Side-chain swaps in a nanobody against a peptidase inhibitor family I36 protein

The starting design is a nanobody that sits with CDR2 against a helix of its target, a peptidase inhibitor family I36 protein from Nonomuraea glycinis, and CDR3 along a target strand. All structures here are computed models, and the binding outcomes are predictions drawn from them rather than measurements. Numbering is sequential along each chain, not by an antibody scheme.

Target: MRVRRLMATLGSAAMVSAAVLAGASAASADAADLEACQAQKAVCFFANGVEGEPASYPGAPTTCTVLPFTVHTEFNFSTKAIQVYRTTDCTGHALTFPANDFHTFNGFDGRSFKAAS

Starting nanobody: QVQLVESGGGLVQAGGSLTLSCVASGRTSSIFATGWFRQAPGKEREFVAAILSGLRVTNYADSVKGRFTISRDDAKNTVYLQMNSLKPEETAVYYCAATREANSPAAPEKYDYWGQGTQVTVSS

Predicted complex (target, then binder):
Amino acid sequence: MRVRRLMATLGSAAMVSAAVLAGASAASADAADLEACQAQKAVCFFANGVEGEPASYPGAPTTCTVLPFTVHTEFNFSTKAIQVYRTTDCTGHALTFPANDFHTFNGFDGRSFKAAS
Amino acid sequence: QVQLVESGGGLVQAGGSLTLSCVASGRTSSIFATGWFRQAPGKEREFVAAILSGLRVTNYADSVKGRFTISRDDAKNTVYLQMNSLKPEETAVYYCAATREANSPAAPEKYDYWGQGTQVTVSS
């Protein structure tokens, strides 16, 4: 990892506009990301353990949401239960996780989710 | 290979405060989260609070939010439960527990290691 993408606002940093630099993750960034998830009362997912950049959903969407990668860890800091599905359309068997929960679900490839309305 | 020892229990009047400590020893680097549970006579073990190892991420049972604070001192391998505004209903044996993986913080059967418990008695 590195700083080169920061940008950025160094000089021709203009190049990093895409930078919605949500992608810049490291082990210490993982810690900061998870603390931010809690502060935002978000639903956050990781591919494995708590490593790498999470997929974060501060609104706890109640409509079916396709995950950007296969997930195996959830942190539900929202006030709503969530359902995680192996499909990309929230069909079939789901794992249900309550509010204020965290869980690793090895062997279940999460690809979509929704929160209870 | 992880040992947990609680301390700090005792008798306190309703509305009072008490701090519990849980000291971990052994292979403490394997701990994902440390939690507190409590069990009143004749009742099931109930989740109180949990904190992730190495992070400021915490979970609380709804019944204790705003009154209890879980924290840790990594240098001492110690997790604390600060309990304020205690109610007689919170009289119980309080247990420290640790898990090696993220497995629902409220599910006692998912915790790998347990302390011996410390009695908290809240008198009216």
């Amino acid at each position: 990892m590195r700083v080169r993408r920061l940008m950025a606002t160094l000089g021709s940093a203009a190049m990093v506009s895409a930078a919605v630099l949500a992608g810049a993750s490291a082990a210490s960034a993982d810690a900061a990301d998870l603390e931010a998830c809690q502060a935002q009362k978000a639903v956050c997912f990781f591919a494995n353990g708590v490593e790498g950049e999470p997929a974060s959903y501060p609104g706890a969407p109640t409509t079916c949401t396709v995950l950007p990668f296969t997930v195996h860890t959830e942190f539900n800091f929202s006030t709503k239960a969530i359902q995680v599905y192996r499909t990309t359309d929230c069909t079939g068997h789901a794992l249900t996780f309550p509010a204020n929960d965290f869980h690793t679900f090895n062997g279940f490839d999460g690809r979509s989710f929704k929160a209870a309305s | 290979q992880v040992q947990l020892v609680e301390s700090g229990g005792g008798l306190v009047q309703a509305g009072g405060s008490l701090t519990l400590s849980c000291v971990a020893s052994g292979r403490t680097s394997s701990i994902f989260a440390t939690g507190w549970f409590r069990q009143a006579p004749g009742k099931e073990r109930e989740f109180v609070a949990a904190i992730l190892s190495g992070l400021r991420v915490t979970n609380y049972a709804d019944s204790v939010k705003g009154r209890f604070t879980i924290s840790r001192d990594d240098a001492k391998n110690t997790v604390y439960l600060q309990m304020n505004s205690l109610k007689p209903e919170e009289t119980a044996v309080y247990y420290c527990a640790a898990t090696r993986e993220a497995n629902s913080p409220a599910a006692p059967e998912k915790y790998d290691y347990w302390g011996q418990g410390t009695q908290v008695t809240v008198s009216s």

In CDR2, L55, R56, V57 and T58 meet the target helix at A31, L34, E35 and Q38. In CDR3, A102 and S104 pair backbone to backbone with target T104 and F102. The ring of target F102 also touches binder F32, L52, N59 and P105. Each trial modifies the best design so far, called the parent.

Trial 1 combines N59M, A102I and N103Y, and predicted binding is essentially unchanged. M59 rests on target N100 and F102 but gives up asparagine's hydrogen bond to the N100 backbone. I102 reaches target G49 and F75 without alanine's backbone pairing to T104, and Y103 lies against target H103. Added packing may offset lost bonds. The starting design remains the parent.

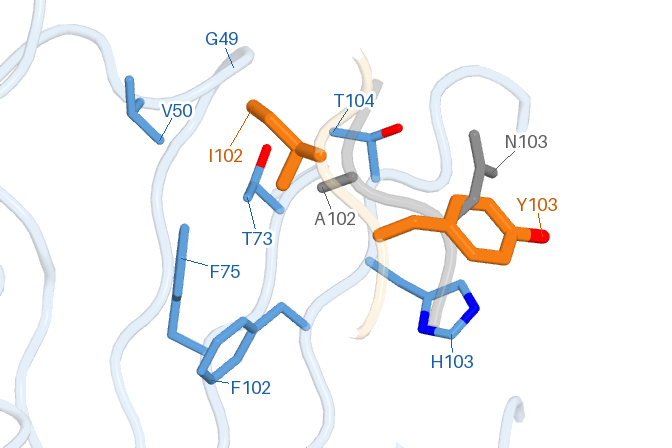
A102I and N103Y near target G49, F75, H103 and T104, with old side chains gray, new ones orange and target residues blue. In every panel, a dashed line is a polar contact in that particular model; only those that persist from model to model count as bonds in the text.

Trial 2, L55H, is expected to give a weaker binder. Leucine packs against target A31, whereas the histidine variant has no reliable docking position. A more polar ring may suit this nonpolar spot poorly.

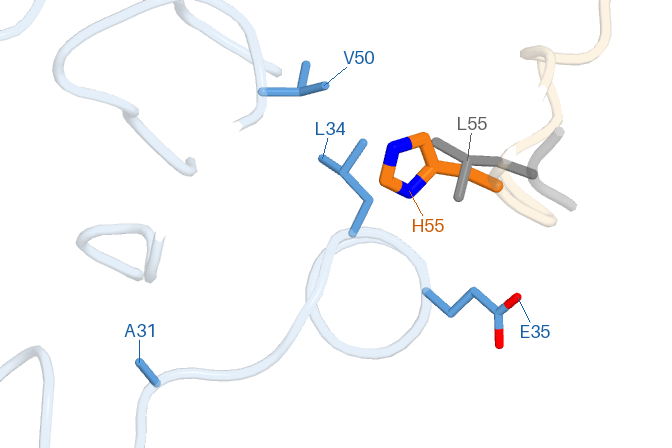
L55H beside target A31, L34, E35 and V50.

In trial 3, F32L with L55Q sharply reduces predicted binding. The original side chains cover target V50, F102 and A31, and the variant cannot be placed with confidence. Losing an aromatic ring, adding an amide, or both could be responsible.

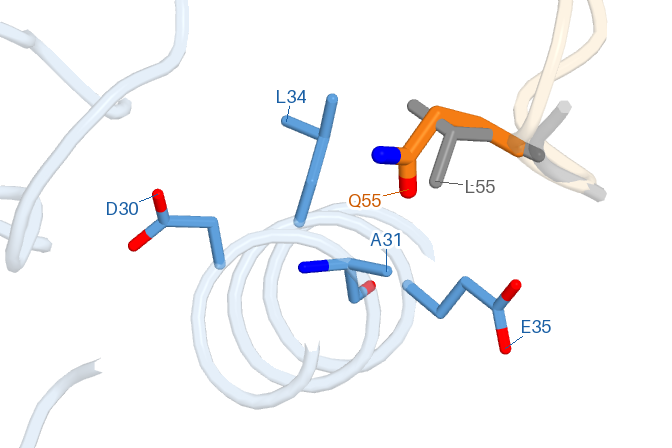
L55Q overlaid on the parent's pose, near target D30, A31, L34 and E35.

Trial 4 pairs A33S with N59H and leaves predicted binding about level. Serine, like alanine, only grazes target F102. H59 trades the hydrogen bond to target N100 for packing on F77, N100 and F102, apparently an even exchange. Neither swap is kept.

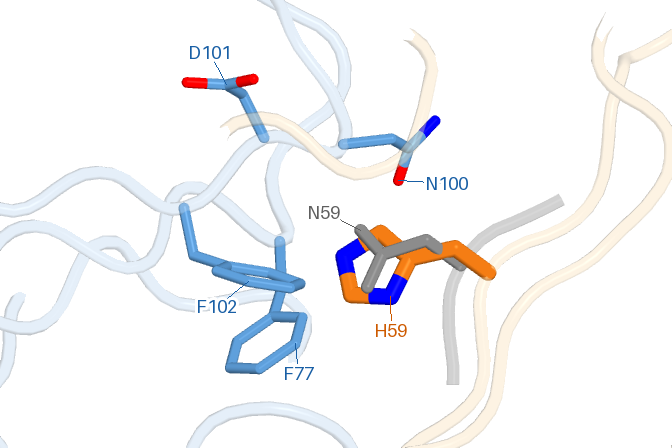
N59H among target F77, N100, D101 and F102.

With K110L in trial 5, the modelled interface deteriorates. This CDR3 lysine has no lasting contact with the target and the variant's placement is uncertain, so contacts do not explain the loss.

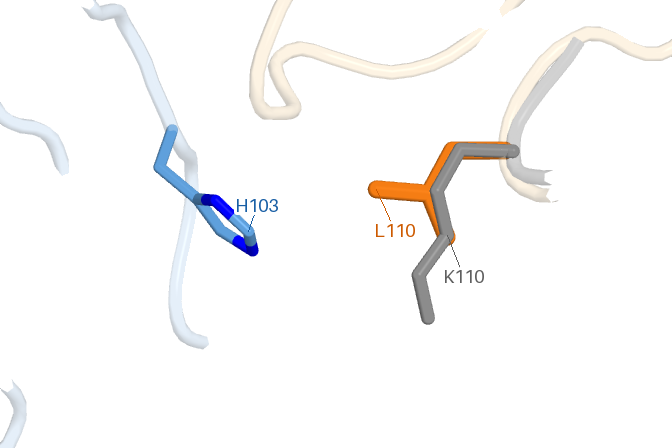
K110L overlaid on the parent's pose, near target H103.

Trial 6 introduces L55N, V57K and P105V, which together are predicted to destabilize the complex greatly. No dependable pose emerges. V57 normally nestles against target L34, E35 and F77, a partly nonpolar site where lysine may fit badly, but the packing of L55 on target A31 and P105 on target D101 and F102 is also at stake.

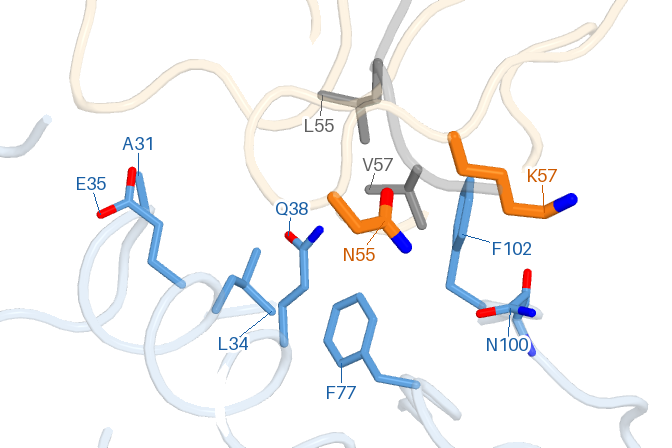
V57K and L55N near target A31, L34, E35 and F77.

Trial 7 makes L55G, A102E and N103G, with little change in predicted binding. The nanobody shifts, and G55 lacks leucine's contact with target A31. E102 hydrogen-bonds to target T104, G103 pairs with the target F102 backbone, and S104 gains bonds to target N100 and D101 while N59 loses its bond. A better-bonded strand may compensate for less packing. The parent stays.

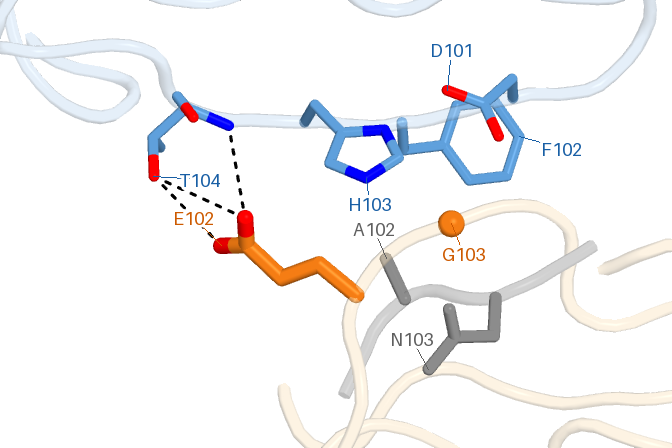
A102E and N103G along target D101 to T104, with the old binder overlaid on the new pose.

T58M, in trial 8, probably reduces predicted binding. T58 bonds to target Q38 through its backbone, which methionine could also do, and the variant yields no trustworthy pose to show what changes.

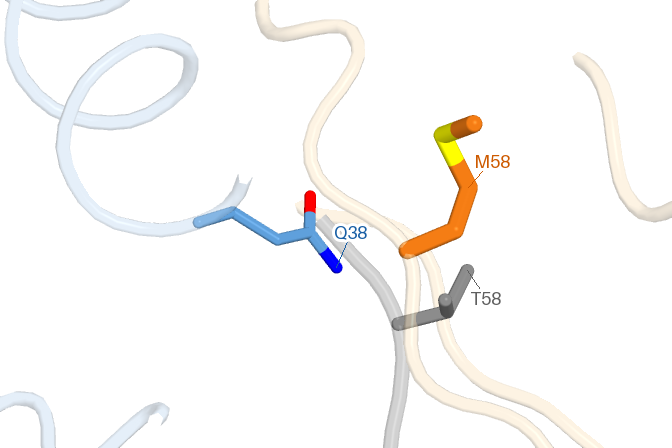
T58M beside target Q38.

Trial 9, F32I with S104Y, is expected to be a much weaker binder. Its docking is unresolved. The swaps remove the ring that rests on target V50 and F102 and replace the small serine that bonds to target D101. Tyrosine may crowd the paired strands, though the effects cannot be separated.

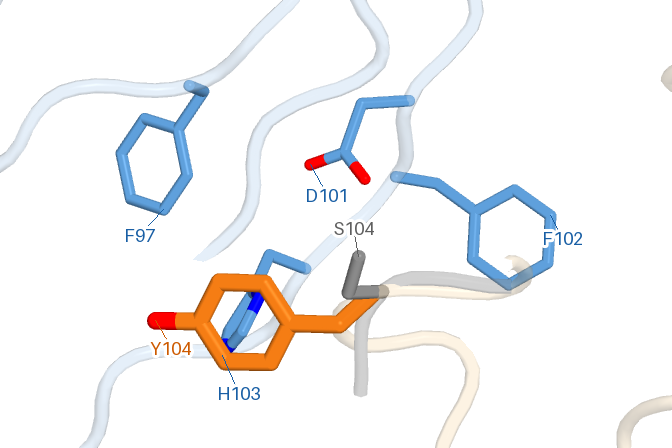
S104Y overlaid on the parent's pose, near target F97, D101, F102 and H103.

In trial 10, R56W, N59K and S104W make the modelled interface deteriorate severely. Again no pose is convincing. R56 lies against acidic target E35, N59 bonds to target N100, and S104 to target D101. A second bulky residue at 104 fits the idea of crowding, without isolating it.

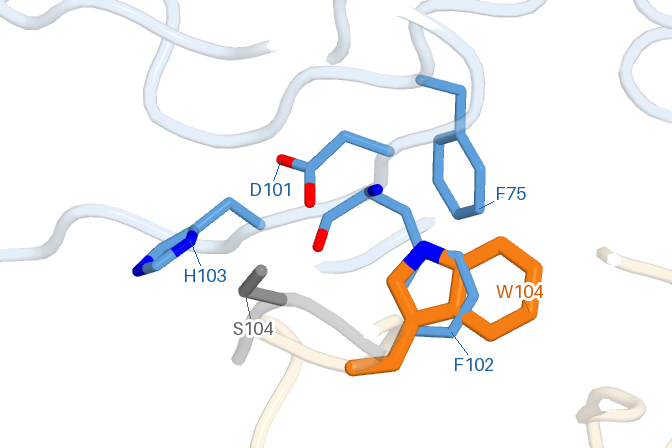
S104W overlaid on the parent's pose, near target F75, D101, F102 and H103.

Trial 11 combines L55Y, A102I and N103Y, and predicted binding is improved. Tyrosine extends leucine's contact with target A31 to L34 and V50. I102 packs against target G49, V50, F75 and T104, and Y103 against target H103. R56 gains a salt bridge to target E35, while N59 loses its bond to N100. Broader coverage of nonpolar surface plausibly helps, and this design becomes the parent.

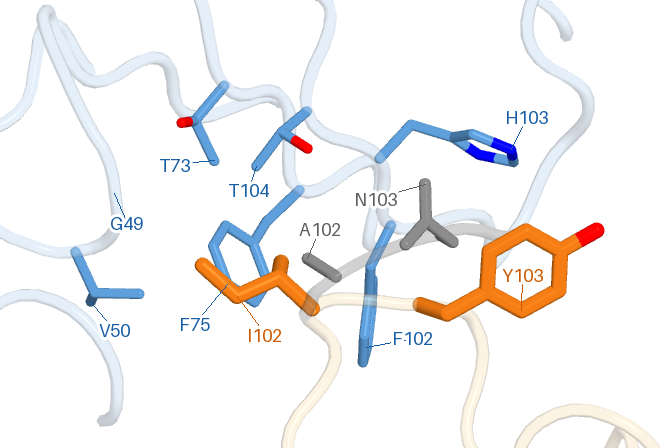
A102I and N103Y near target G49, V50, F75, H103 and T104.

Trial 12 adds N59M, which is predicted to stabilize the complex and is carried forward. The parent's asparagine only brushes target Q38 and F102, whereas methionine packs on the F102 ring. With the hydrogen bond already gone, a flexible nonpolar side chain seems to cost little. This design differs from that of trial 1 only by Y55, which points to a benefit from that tyrosine as well.

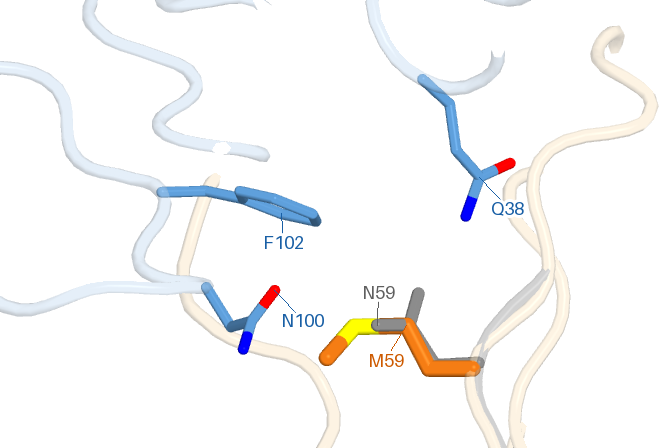
N59M near target Q38, N100 and F102.

Y55W, in trial 13, leaves predicted binding much as it was. Tryptophan retains tyrosine's contacts with target A31 and L34, touches D30 and V50, and bonds to the D30 backbone. The extra reach brings no clear advantage, so tyrosine stays.

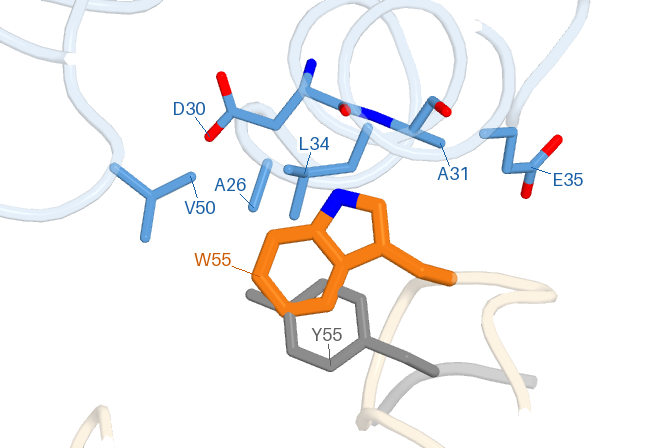
Y55W near target D30, A31, L34 and V50.

Trial 14 pairs G54Q with Y55I and is expected to bind more weakly. Q54 skims target A31 as glycine does, and I55 still meets target A31 and L34. Since the partners are the same, the cause is unclear, but it may be the loss of the flat ring or of glycine's backbone freedom.

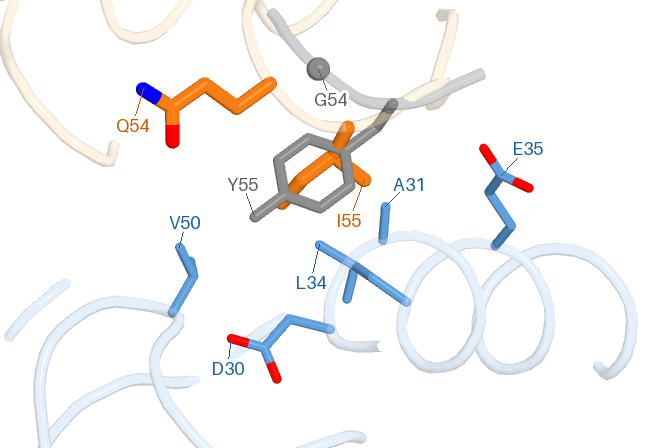
Y55I and G54Q near target D30, A31, L34 and V50.

In trial 15, F32G, I102P and Y103S greatly reduce predicted binding. The variant finds no settled pose. The swaps strip away side chains that pack on target G49, V50, F75, H103 and T104, and proline also lacks the backbone NH used in strand pairing.

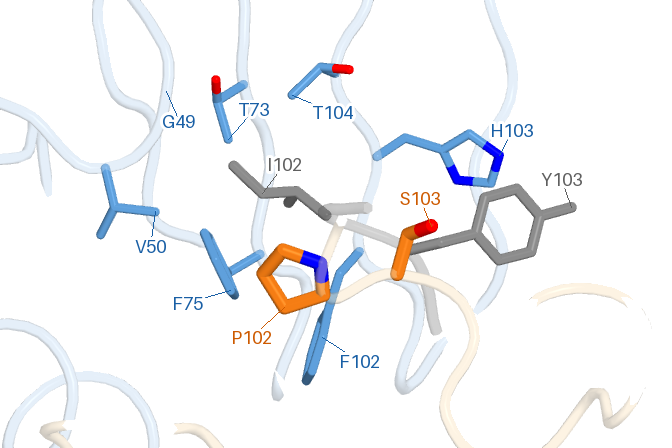
I102P and Y103S overlaid on the parent's pose, near target G49, V50, F75, H103 and T104.

With A33T and K110L in trial 16, the modelled interface improves greatly, and both swaps pass into the parent. Neither old residue has a steady target contact, and T33 and L110 only graze target F102 and H103, respectively. However, binder F32 now packs on target V50 and F102, and I102 gains target F102, although S104 loses a hydrogen bond to that residue's backbone. The swaps may act indirectly by settling the loops. K110L alone is unfavorable in trial 5, so the gain may depend on T33 or on the intervening swaps.

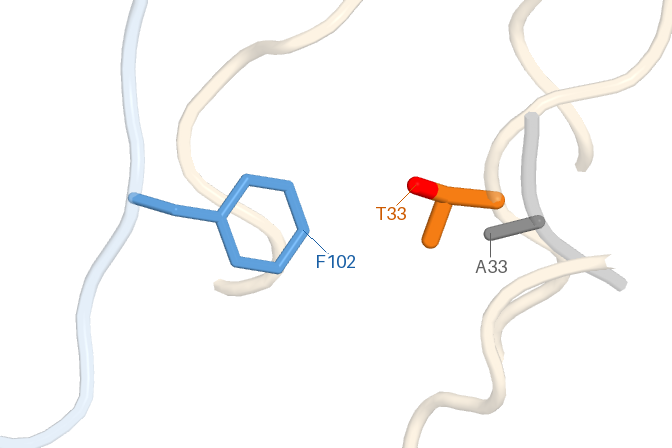
A33T beside target F102.

Trial 17, M59Y, is predicted to destabilize the complex substantially. Methionine packs on target N100, D101 and F102, while tyrosine exchanges D101 for F77. Further along, I102 loses its contact with target F75 and a backbone bond to T104. The large, rigid ring may push CDR3 out of position, although the smaller histidine is tolerated in trial 4.

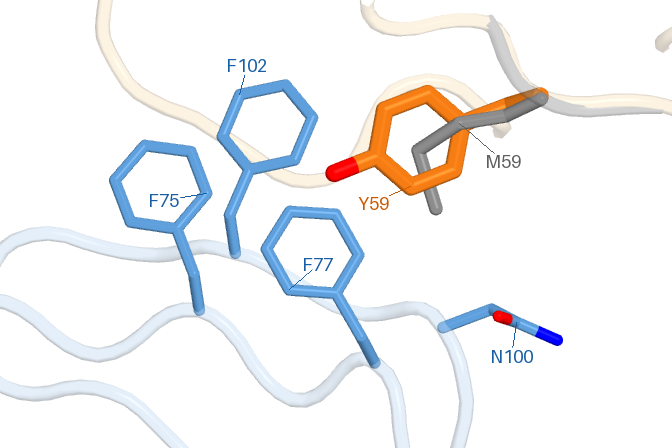
M59Y near target F75, F77, N100 and F102, with the old binder overlaid on the new pose.

The best design is that of trial 16, carrying A33T, L55Y, N59M, A102I, N103Y and K110L. Its interface is modelled with confidence, and it is expected to be a much stronger binder than the start.

Final nanobody: QVQLVESGGGLVQAGGSLTLSCVASGRTSSIFTTGWFRQAPGKEREFVAAILSGYRVTMYADSVKGRFTISRDDAKNTVYLQMNSLKPEETAVYYCAATREIYSPAAPELYDYWGQGTQVTVSS

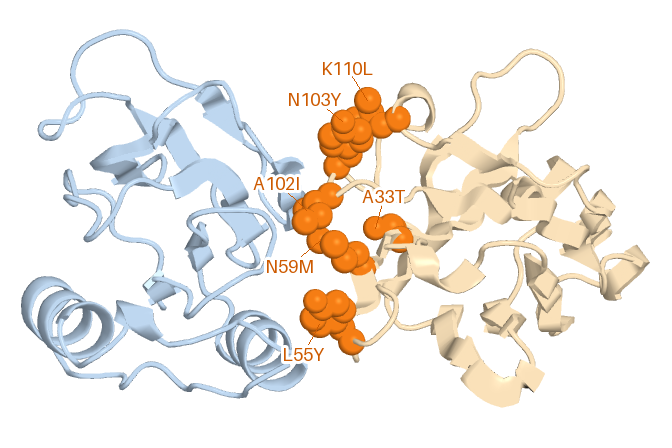
The final complex, with the target pale blue, the binder pale orange and side chains that differ from the start as orange spheres.

For this target, the predictions favor nonpolar packing around its F102, supplied by binder F32, L52, M59, I102 and P105. Position 59 suits flexible methionine better than tyrosine. Against the helix, they favor tyrosine or tryptophan at 55 over target A31 and L34, a compact nonpolar V57, and the backbone bonds of R56 and T58 to target E35 and Q38. Along the strand, the favored design pairs I102 and a small, polar S104 with the target backbone and lays Y103 on target H103. T33 and L110 are supported as a pair in this setting.

The predictions argue against histidine at 55, tyrosine at 59 and probably methionine at 58. Smaller residues at 32, amides at 55, lysine at 57, proline at 102 and bulky rings at 104 also appear best avoided, though each is tested only alongside other swaps.